The binder covers a patch of MutT, a bacterial NUDIX enzyme that hydrolyses the oxidised nucleotide 8-oxo-dGTP. This surface combines a glycine-rich loop, several aromatic and aliphatic side chains, and charges of both signs.

Target sequence: MAPNKACPVVARVRDDKVEVLAFRHPLAGLQLVKGTIESGETAGAAAVRELAEEAGLAQAGPITALGVWQSQYEAQVWSFQLVPVAATTPEAWEHYTHDGGGHLFSFFWHPLRVEPTAEWHPLFQGALMQLRALLDPKLVRAAINADQTHPNATAAI

Starting binder: MPSRIKFKPVKEPPKDAVIEFKAPDGNIELLIDKKSDLYIYVDGKYYLKNSNPYEDDDDAVELEDFEEEAIKIIKEFYREYELRR

Predicted complex (target, then binder):
Amino acid sequence: MAPNKACPVVARVRDDKVEVLAFRHPLAGLQLVKGTIESGETAGAAAVRELAEEAGLAQAGPITALGVWQSQYEAQVWSFQLVPVAATTPEAWEHYTHDGGGHLFSFFWHPLRVEPTAEWHPLFQGALMQLRALLDPKLVRAAINADQTHPNATAAI
Amino acid sequence: MPSRIKFKPVKEPPKDAVIEFKAPDGNIELLIDKKSDLYIYVDGKYYLKNSNPYEDDDDAVELEDFEEEAIKIIKEFYREYELRR
């Protein structure tokens, strides 16, 4: 099934555990960044666009397609795209989005081993379970290091 | 199961619809027409709330409790809106 939603996954490793970027919508609760893949747009391009629009973060390295998930929520099929971001990305921040009348999203890092509370809609709880199966510290480090720590590939020569 | 659409876009409400609640910041308005149908106005668009026959249908909205009910409806709207976005 072709995906119709892109989920830009922003991940890091802390104490050998994977954390993923999440946010609080002031009225709708806890979410992952995601959005509709537009006509003519690849899932990777949609993921990067949604990350910029919703979180104010730019891609800092090559993306990795993690997998596709048939969510069972209406006809949503999600593509998870691991997006490297700058090492200076804060522990927490707020980002204003104009969509839906304007809201301030509050970003934080969610440890994947922590059970999601009921403040997460079941759709996002399902997405977190997929990420728990798709990510591990070795994979996340490799994806981050392939771009962020490759200065020796160009600078050492 | 819970995949029923509760809020659908509409072009405009009936002309007899009146604003019954404005959020304190003015970004969201709830309107009710003579048939007691509830509309949400946000960001230049109107949405019709699907009438639920199992909700309180004696008086769809009581004035004294409407603020709590309006906030509950607005949260419900955004939970659906964010899933579909």
């Amino acid at each position: 099934m072709a995906p119709n939603k892109a989920c830009p996954v922003v991940a890091r490793v802390r104490d050998d555990k994977v954390e993923v970027l999440a946010f609080r919508h002031p009225l709708a609760g806890l979410q992952l960044v995601k959005g509709t893949i537009e006509s003519g747009e690849t899932a990777g391009a949609a993921a990067v666009r949604e990350l910029a629009e919703e979180a104010g973060l730019a891609q800092a390295g090559p993306i990795t397609a993690l997998g596709v998930w048939q969510s069972q929520y209406e006809a949503q099929v999600w593509s998870f795209q691991l997006v490297p971001v700058a090492a200076t990305t804060p522990e927490a921040w707020e980002h204003y989005t104009h969509d839906g009348g304007g809201h301030l999203f509050s970003f934080f890092w969610h440890p994947l081993r922590v059970e999601p509370t009921a403040e997460w809609h079941p759709l996002f709880q399902g997405a977190l379970m997929q990420l728990r199966a798709l990510l591990d510290p070795k994979l996340v480090r490799a994806a981050i290091n392939a771009d962020q720590t490759h200065p020796n590939a160009t600078a050492a020569i | 199961m819970p995949s029923r659409i509760k809020f659908k876009p509409v072009k405009e409400p009936p002309k007899d619809a009146v604003i019954e609640f404005k959020a304190p910041d003015g970004n969201i308005e709830l309107l009710i027409d003579k048939k007691s149908d509830l509309y949400i106005y946000v960001d230049g668009k109107y949405y019709l709330k699907n009438s639920n026959p199992y909700e309180d249908d004696d008086d769809a909205v009581e004035l004294e409790d409407f603020e709590e009910e309006a906030i509950k409806i607005i949260k419900e709207f955004y939970r659906e809106y964010e899933l579909r976005r």

Every structure and outcome here comes from prediction, not from measured binding. Each step made one mutation in the best design so far, called the template.

At the outset, the 85-residue minibinder touched MutT mainly through the end of its helix. Its Tyr78 lay against the target's His25, Leu27, Gly100 and His103, its Leu83 nestled among Tyr73, His121, Leu123 and Phe124, and its two terminal arginines formed salt bridges.

The first step, I32M, made no appreciable difference to the prediction. Neither isoleucine nor methionine at this strand position held a steady contact with MutT, and the template stayed as it was.

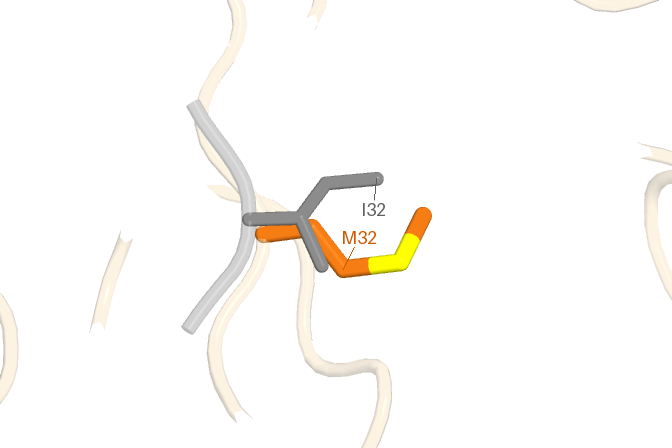
I32M, with no target residue near enough to draw; close-ups show the old side chain in gray, the new one in orange and target residues in blue. In every panel, a dashed line is a polar contact in that particular model; the description keeps to bonds found in a majority of the models.

E82D brought a large predicted loss. In the binder's helix, Glu82 had rested against the target's His25, Ala28 and Gln31, close to the like-charged Asp99. Aspartate hydrogen-bonded to His25 and Gln31 but packed only against Gln31. Holding a charge closer to the backbone may be costly here, though the contacts hardly explain so large a drop.

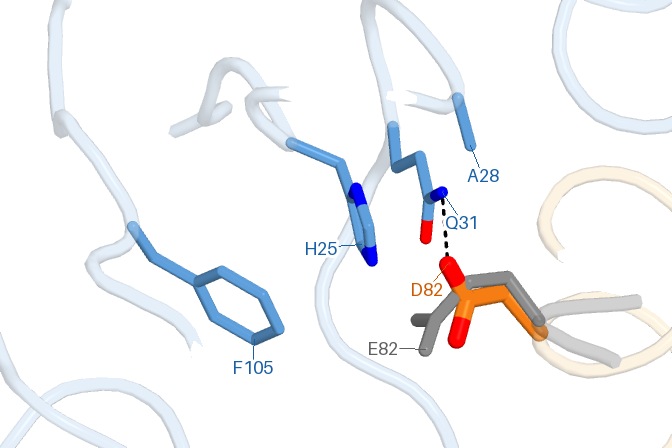
E82D beside the target's His25, Ala28 and Gln31.

E82F was also a predicted loss. The ring lay against the target's His25, His103 and Phe105 and gave up Ala28 and Gln31, while the binder's Arg85 lost a backbone hydrogen bond to Thr36. The extra bulk may have disturbed the neighbouring tail.

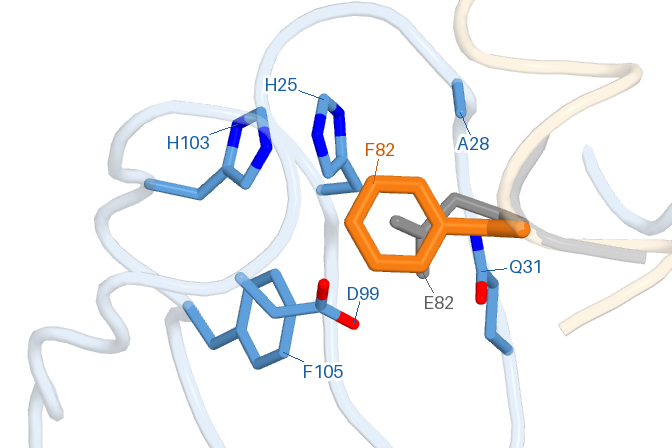
E82F with the target's His25, His103 and Phe105.

With E82G, the prediction was essentially unchanged. Glycine shed all of the glutamate's side-chain contacts and kept only the backbone hydrogen bond to the target's Lys34. That suggests the glutamate contributed little overall, its packing perhaps offset by repulsion from Asp99.

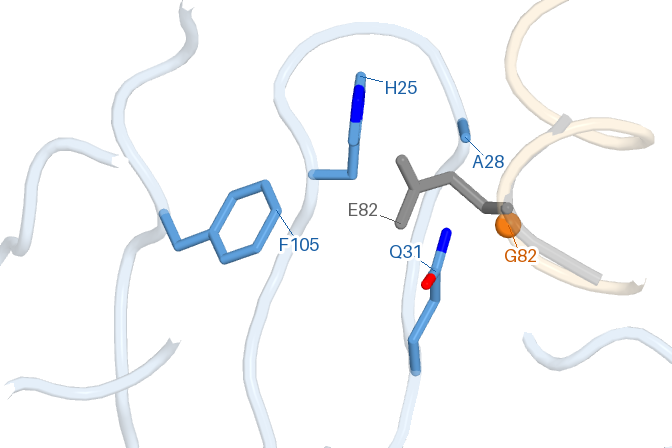
E82G near the target's His25, Ala28 and Gln31.

At the binder's C-terminus, R85M led to a predicted loss. Arginine had formed salt bridges with the target's Glu54 and Asp99, and backbone hydrogen bonds with Lys5 and Thr36. Methionine only grazed the surface, and the binder shifted position. A neutral side chain cannot pair with those acids, which probably loosened the tail.

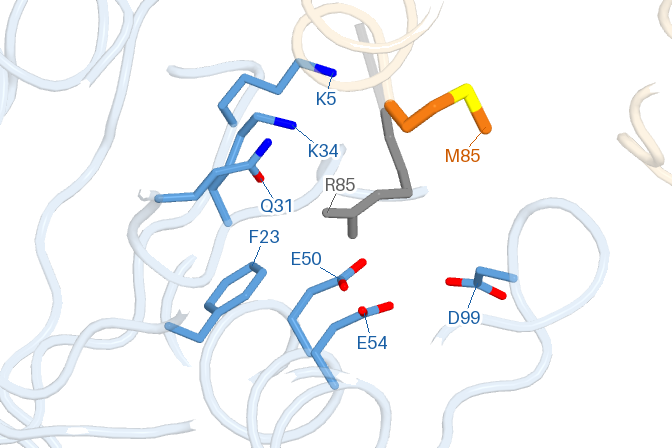
R85M among the target's Lys5, Lys34, Glu54 and Asp99.

Y78L came out about level with the template. Leucine kept this helix position's contact with the target's Leu27, but lost the packing against His25, Gly100 and His103 and the hydrogen bond to Gly100's backbone. The binder's Asn27 and Asp43 made new hydrogen bonds to the Gly100–Gly101 backbone, which may have compensated.

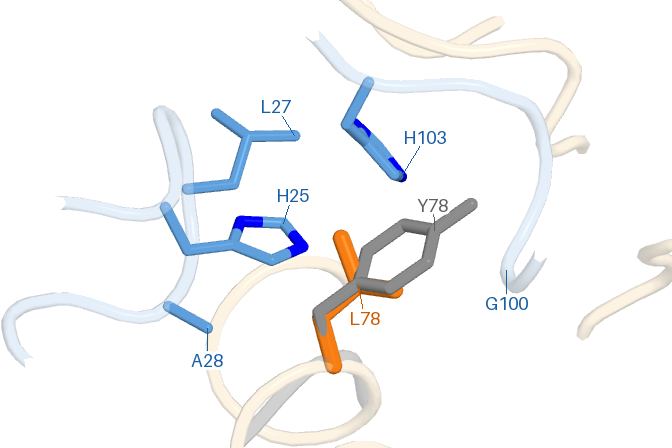
Y78L with the target's His25, Leu27, Gly100 and His103.

A predicted loss followed Y81E. The helix's tyrosine had both packed against and hydrogen-bonded to the target's Asp99 and Gly100. Glutamate made no lasting contact, and the binder's Arg85 lost its salt bridge to Asp99. An acid is probably a poor replacement for a hydrogen-bond donor facing another acid.

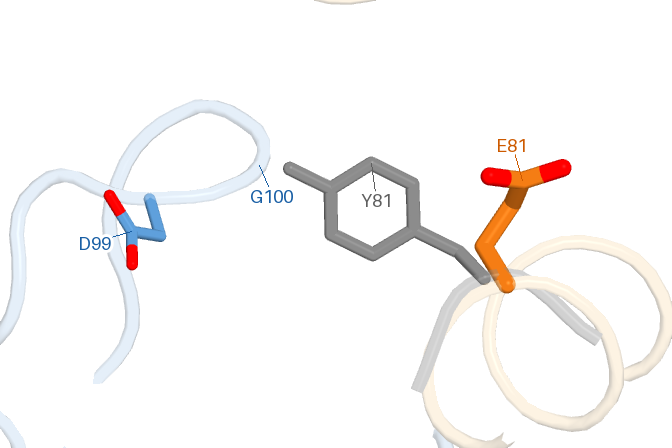
Y81E beside the target's Asp99 and Gly100.

E82A yielded neither a predicted gain nor a loss. Like glycine, alanine retained just the backbone hydrogen bond to the target's Lys34. All the variants at position 82 kept that bond, so the losses with aspartate and phenylalanine seem to reflect unsuitable side chains at a site that can do without one.

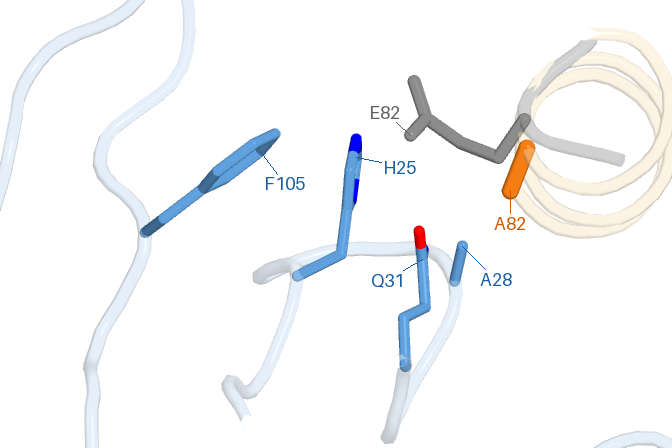
E82A near the target's His25, Ala28 and Gln31.

D57Y produced a predicted gain and became the template. Neither residue at this loop position touched MutT steadily, but the binder settled differently. Its Ile5 now packed against the target's Pro26 and Leu27, and its Lys49 hydrogen-bonded to the backbone of Gly102, while its Tyr81 let go of Asp99. The effect appears indirect, and the new contacts cannot be the whole explanation, since they also appeared with R85M.

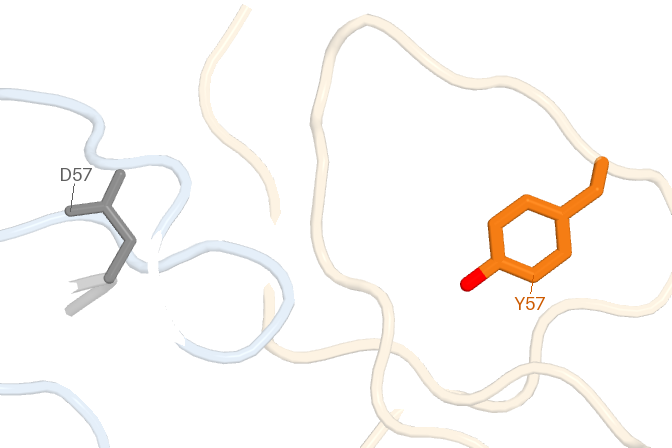
D57Y, with the old binder laid onto the new pose and no target residue close enough to show.

On this new template, S51A left the prediction about where it was. The loop's serine had shared a backbone-to-backbone hydrogen bond with the target's Gly101, whereas alanine's backbone bonded to Tyr96. Both links used the binder's main chain, so the hydroxyl seems dispensable. The mutation was not kept.

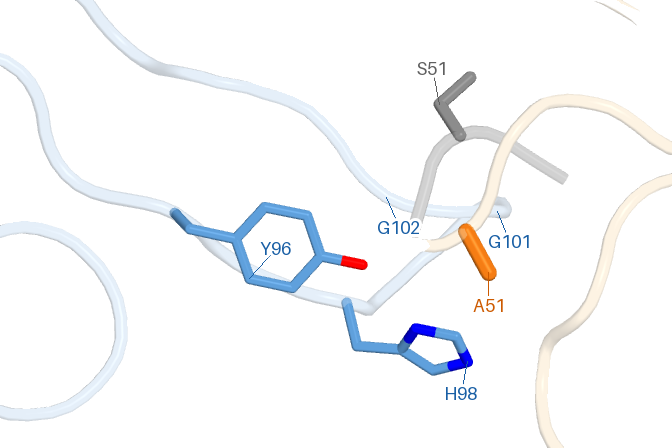
S51A with the target's Tyr96 and Gly101.

Y78P caused a large predicted loss. The tyrosine's contacts with the target's His25, Leu27, Gly100 and His103 gave way to a complex that could not be modelled with confidence. Since leucine had been tolerated on the earlier template, the likely culprit is proline's backbone, which lacks the amide hydrogen that a helix needs.

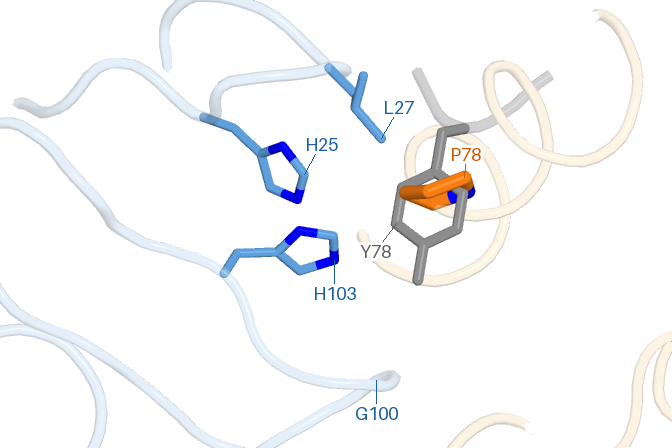
Y78P and the target's His25, Leu27, Gly100 and His103.

For K49L, the result was a predicted loss. From a binder strand, lysine had hydrogen-bonded to the target's Gly100 and Gly102 backbone and to His103, against which it also packed. Leucine merely brushed this area. The glycine-rich loop exposes its carbonyls, which plausibly suit a long hydrogen-bond donor better than a branched hydrocarbon.

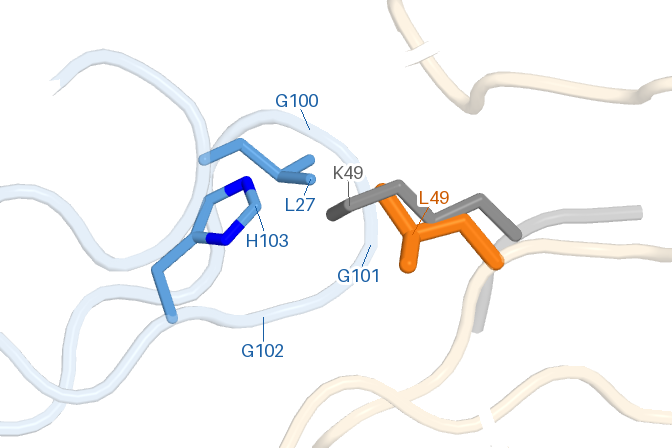
K49L facing the target's Gly100, Gly102 and His103.

E80Y had little predicted effect and was set aside. The helix's glutamate had hydrogen-bonded to the target's Tyr73 and His121, while tyrosine only skimmed Tyr73 and Glu74. Those bonds may be worth little, or their loss may have been balanced by the binder's Tyr81 regaining contact with Asp99.

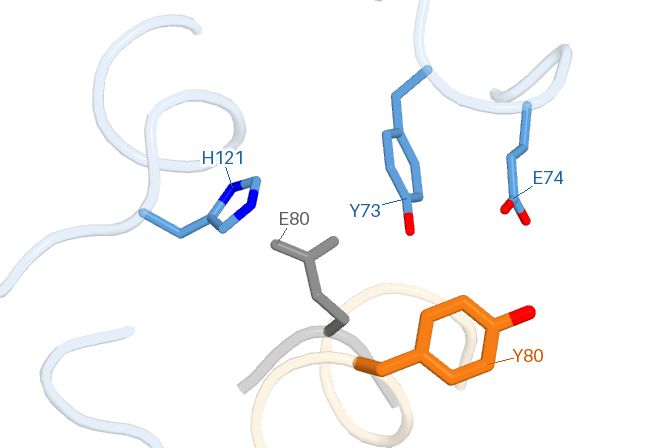
E80Y near the target's Tyr73, Glu74 and His121.

I32M, now made alongside D57Y, gave a predicted gain and was carried forward. Where isoleucine had made no steady contact, methionine lightly touched the target's Gly100. The binder's Arg85 recovered its salt bridge with Asp99 and no longer sat against the like-charged Lys34, although two contacts with His121 disappeared. Better pairing of the tail's charges may explain the gain. The same mutation had been neutral in the starting design, where that salt bridge was already present.

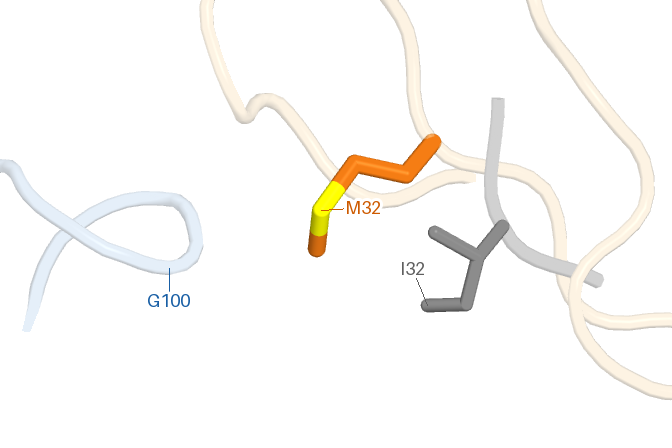
I32M beside the target's Gly100.

N52P registered a predicted loss. Asparagine in this binder loop had only a glancing contact with the target's Tyr96, and proline had no stable one. The pose moved, however: the binder's Ile5 left Pro26 and Leu27, its Ser36 lost a backbone hydrogen bond with Gly101, and its Asp43 approached the like-charged Asp99. Proline may have constrained the loop in a way that reseated the binder.

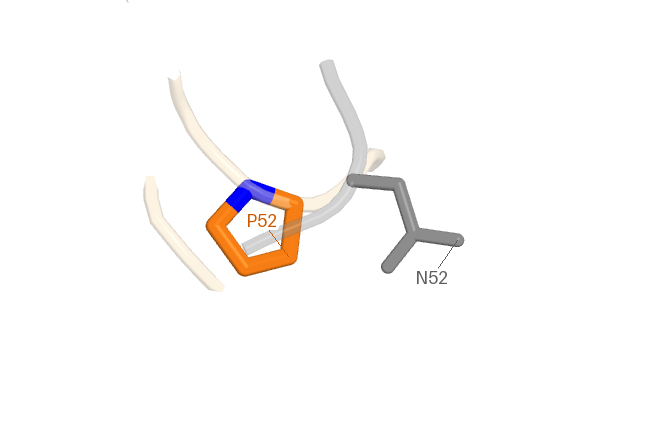
N52P, with the old binder laid onto the new pose and no target residue within drawing range.

Y54H left the prediction much the same. Neither ring at this loop position made a persistent contact with MutT, and the template was retained.

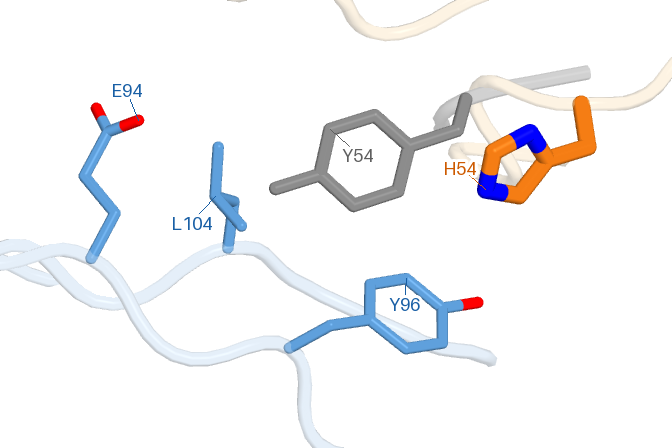
Y54H with the target's Glu94, Tyr96 and Leu104.

The best design overall was I32M/D57Y, a predicted gain over the start with a confidently modelled interface.

Final binder: MPSRIKFKPVKEPPKDAVIEFKAPDGNIELLMDKKSDLYIYVDGKYYLKNSNPYEDYDDAVELEDFEEEAIKIIKEFYREYELRR

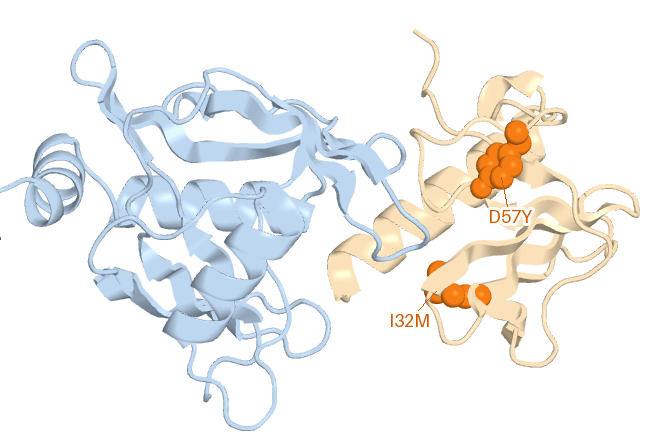
The final complex, with the target in pale blue, the binder in pale orange and the mutated side chains as orange spheres.

For this face of MutT, the predictions favor hydrogen-bond donors around the target's Asp99–His103 stretch. The binder's Lys49 serves the glycine backbone and His103, Tyr81 meets Asp99, and Arg85 bridges Asp99 and Glu54. Position 78 suits a helix-compatible side chain, tyrosine or leucine, that can rest on the target's Leu27, while position 82 accepts glutamate or something very small. The binder's Leu83 in its largely hydrophobic pocket and Arg84 opposite Glu74 also feature in the modelled interface, but were never varied. Met32 and Tyr57 are favored together, apparently through indirect effects on how the binder sits.

The predictions argue against hydrophobic replacements for Lys49 or Arg85, an acid at 81, aspartate or phenylalanine at 82, and proline at 52 or 78.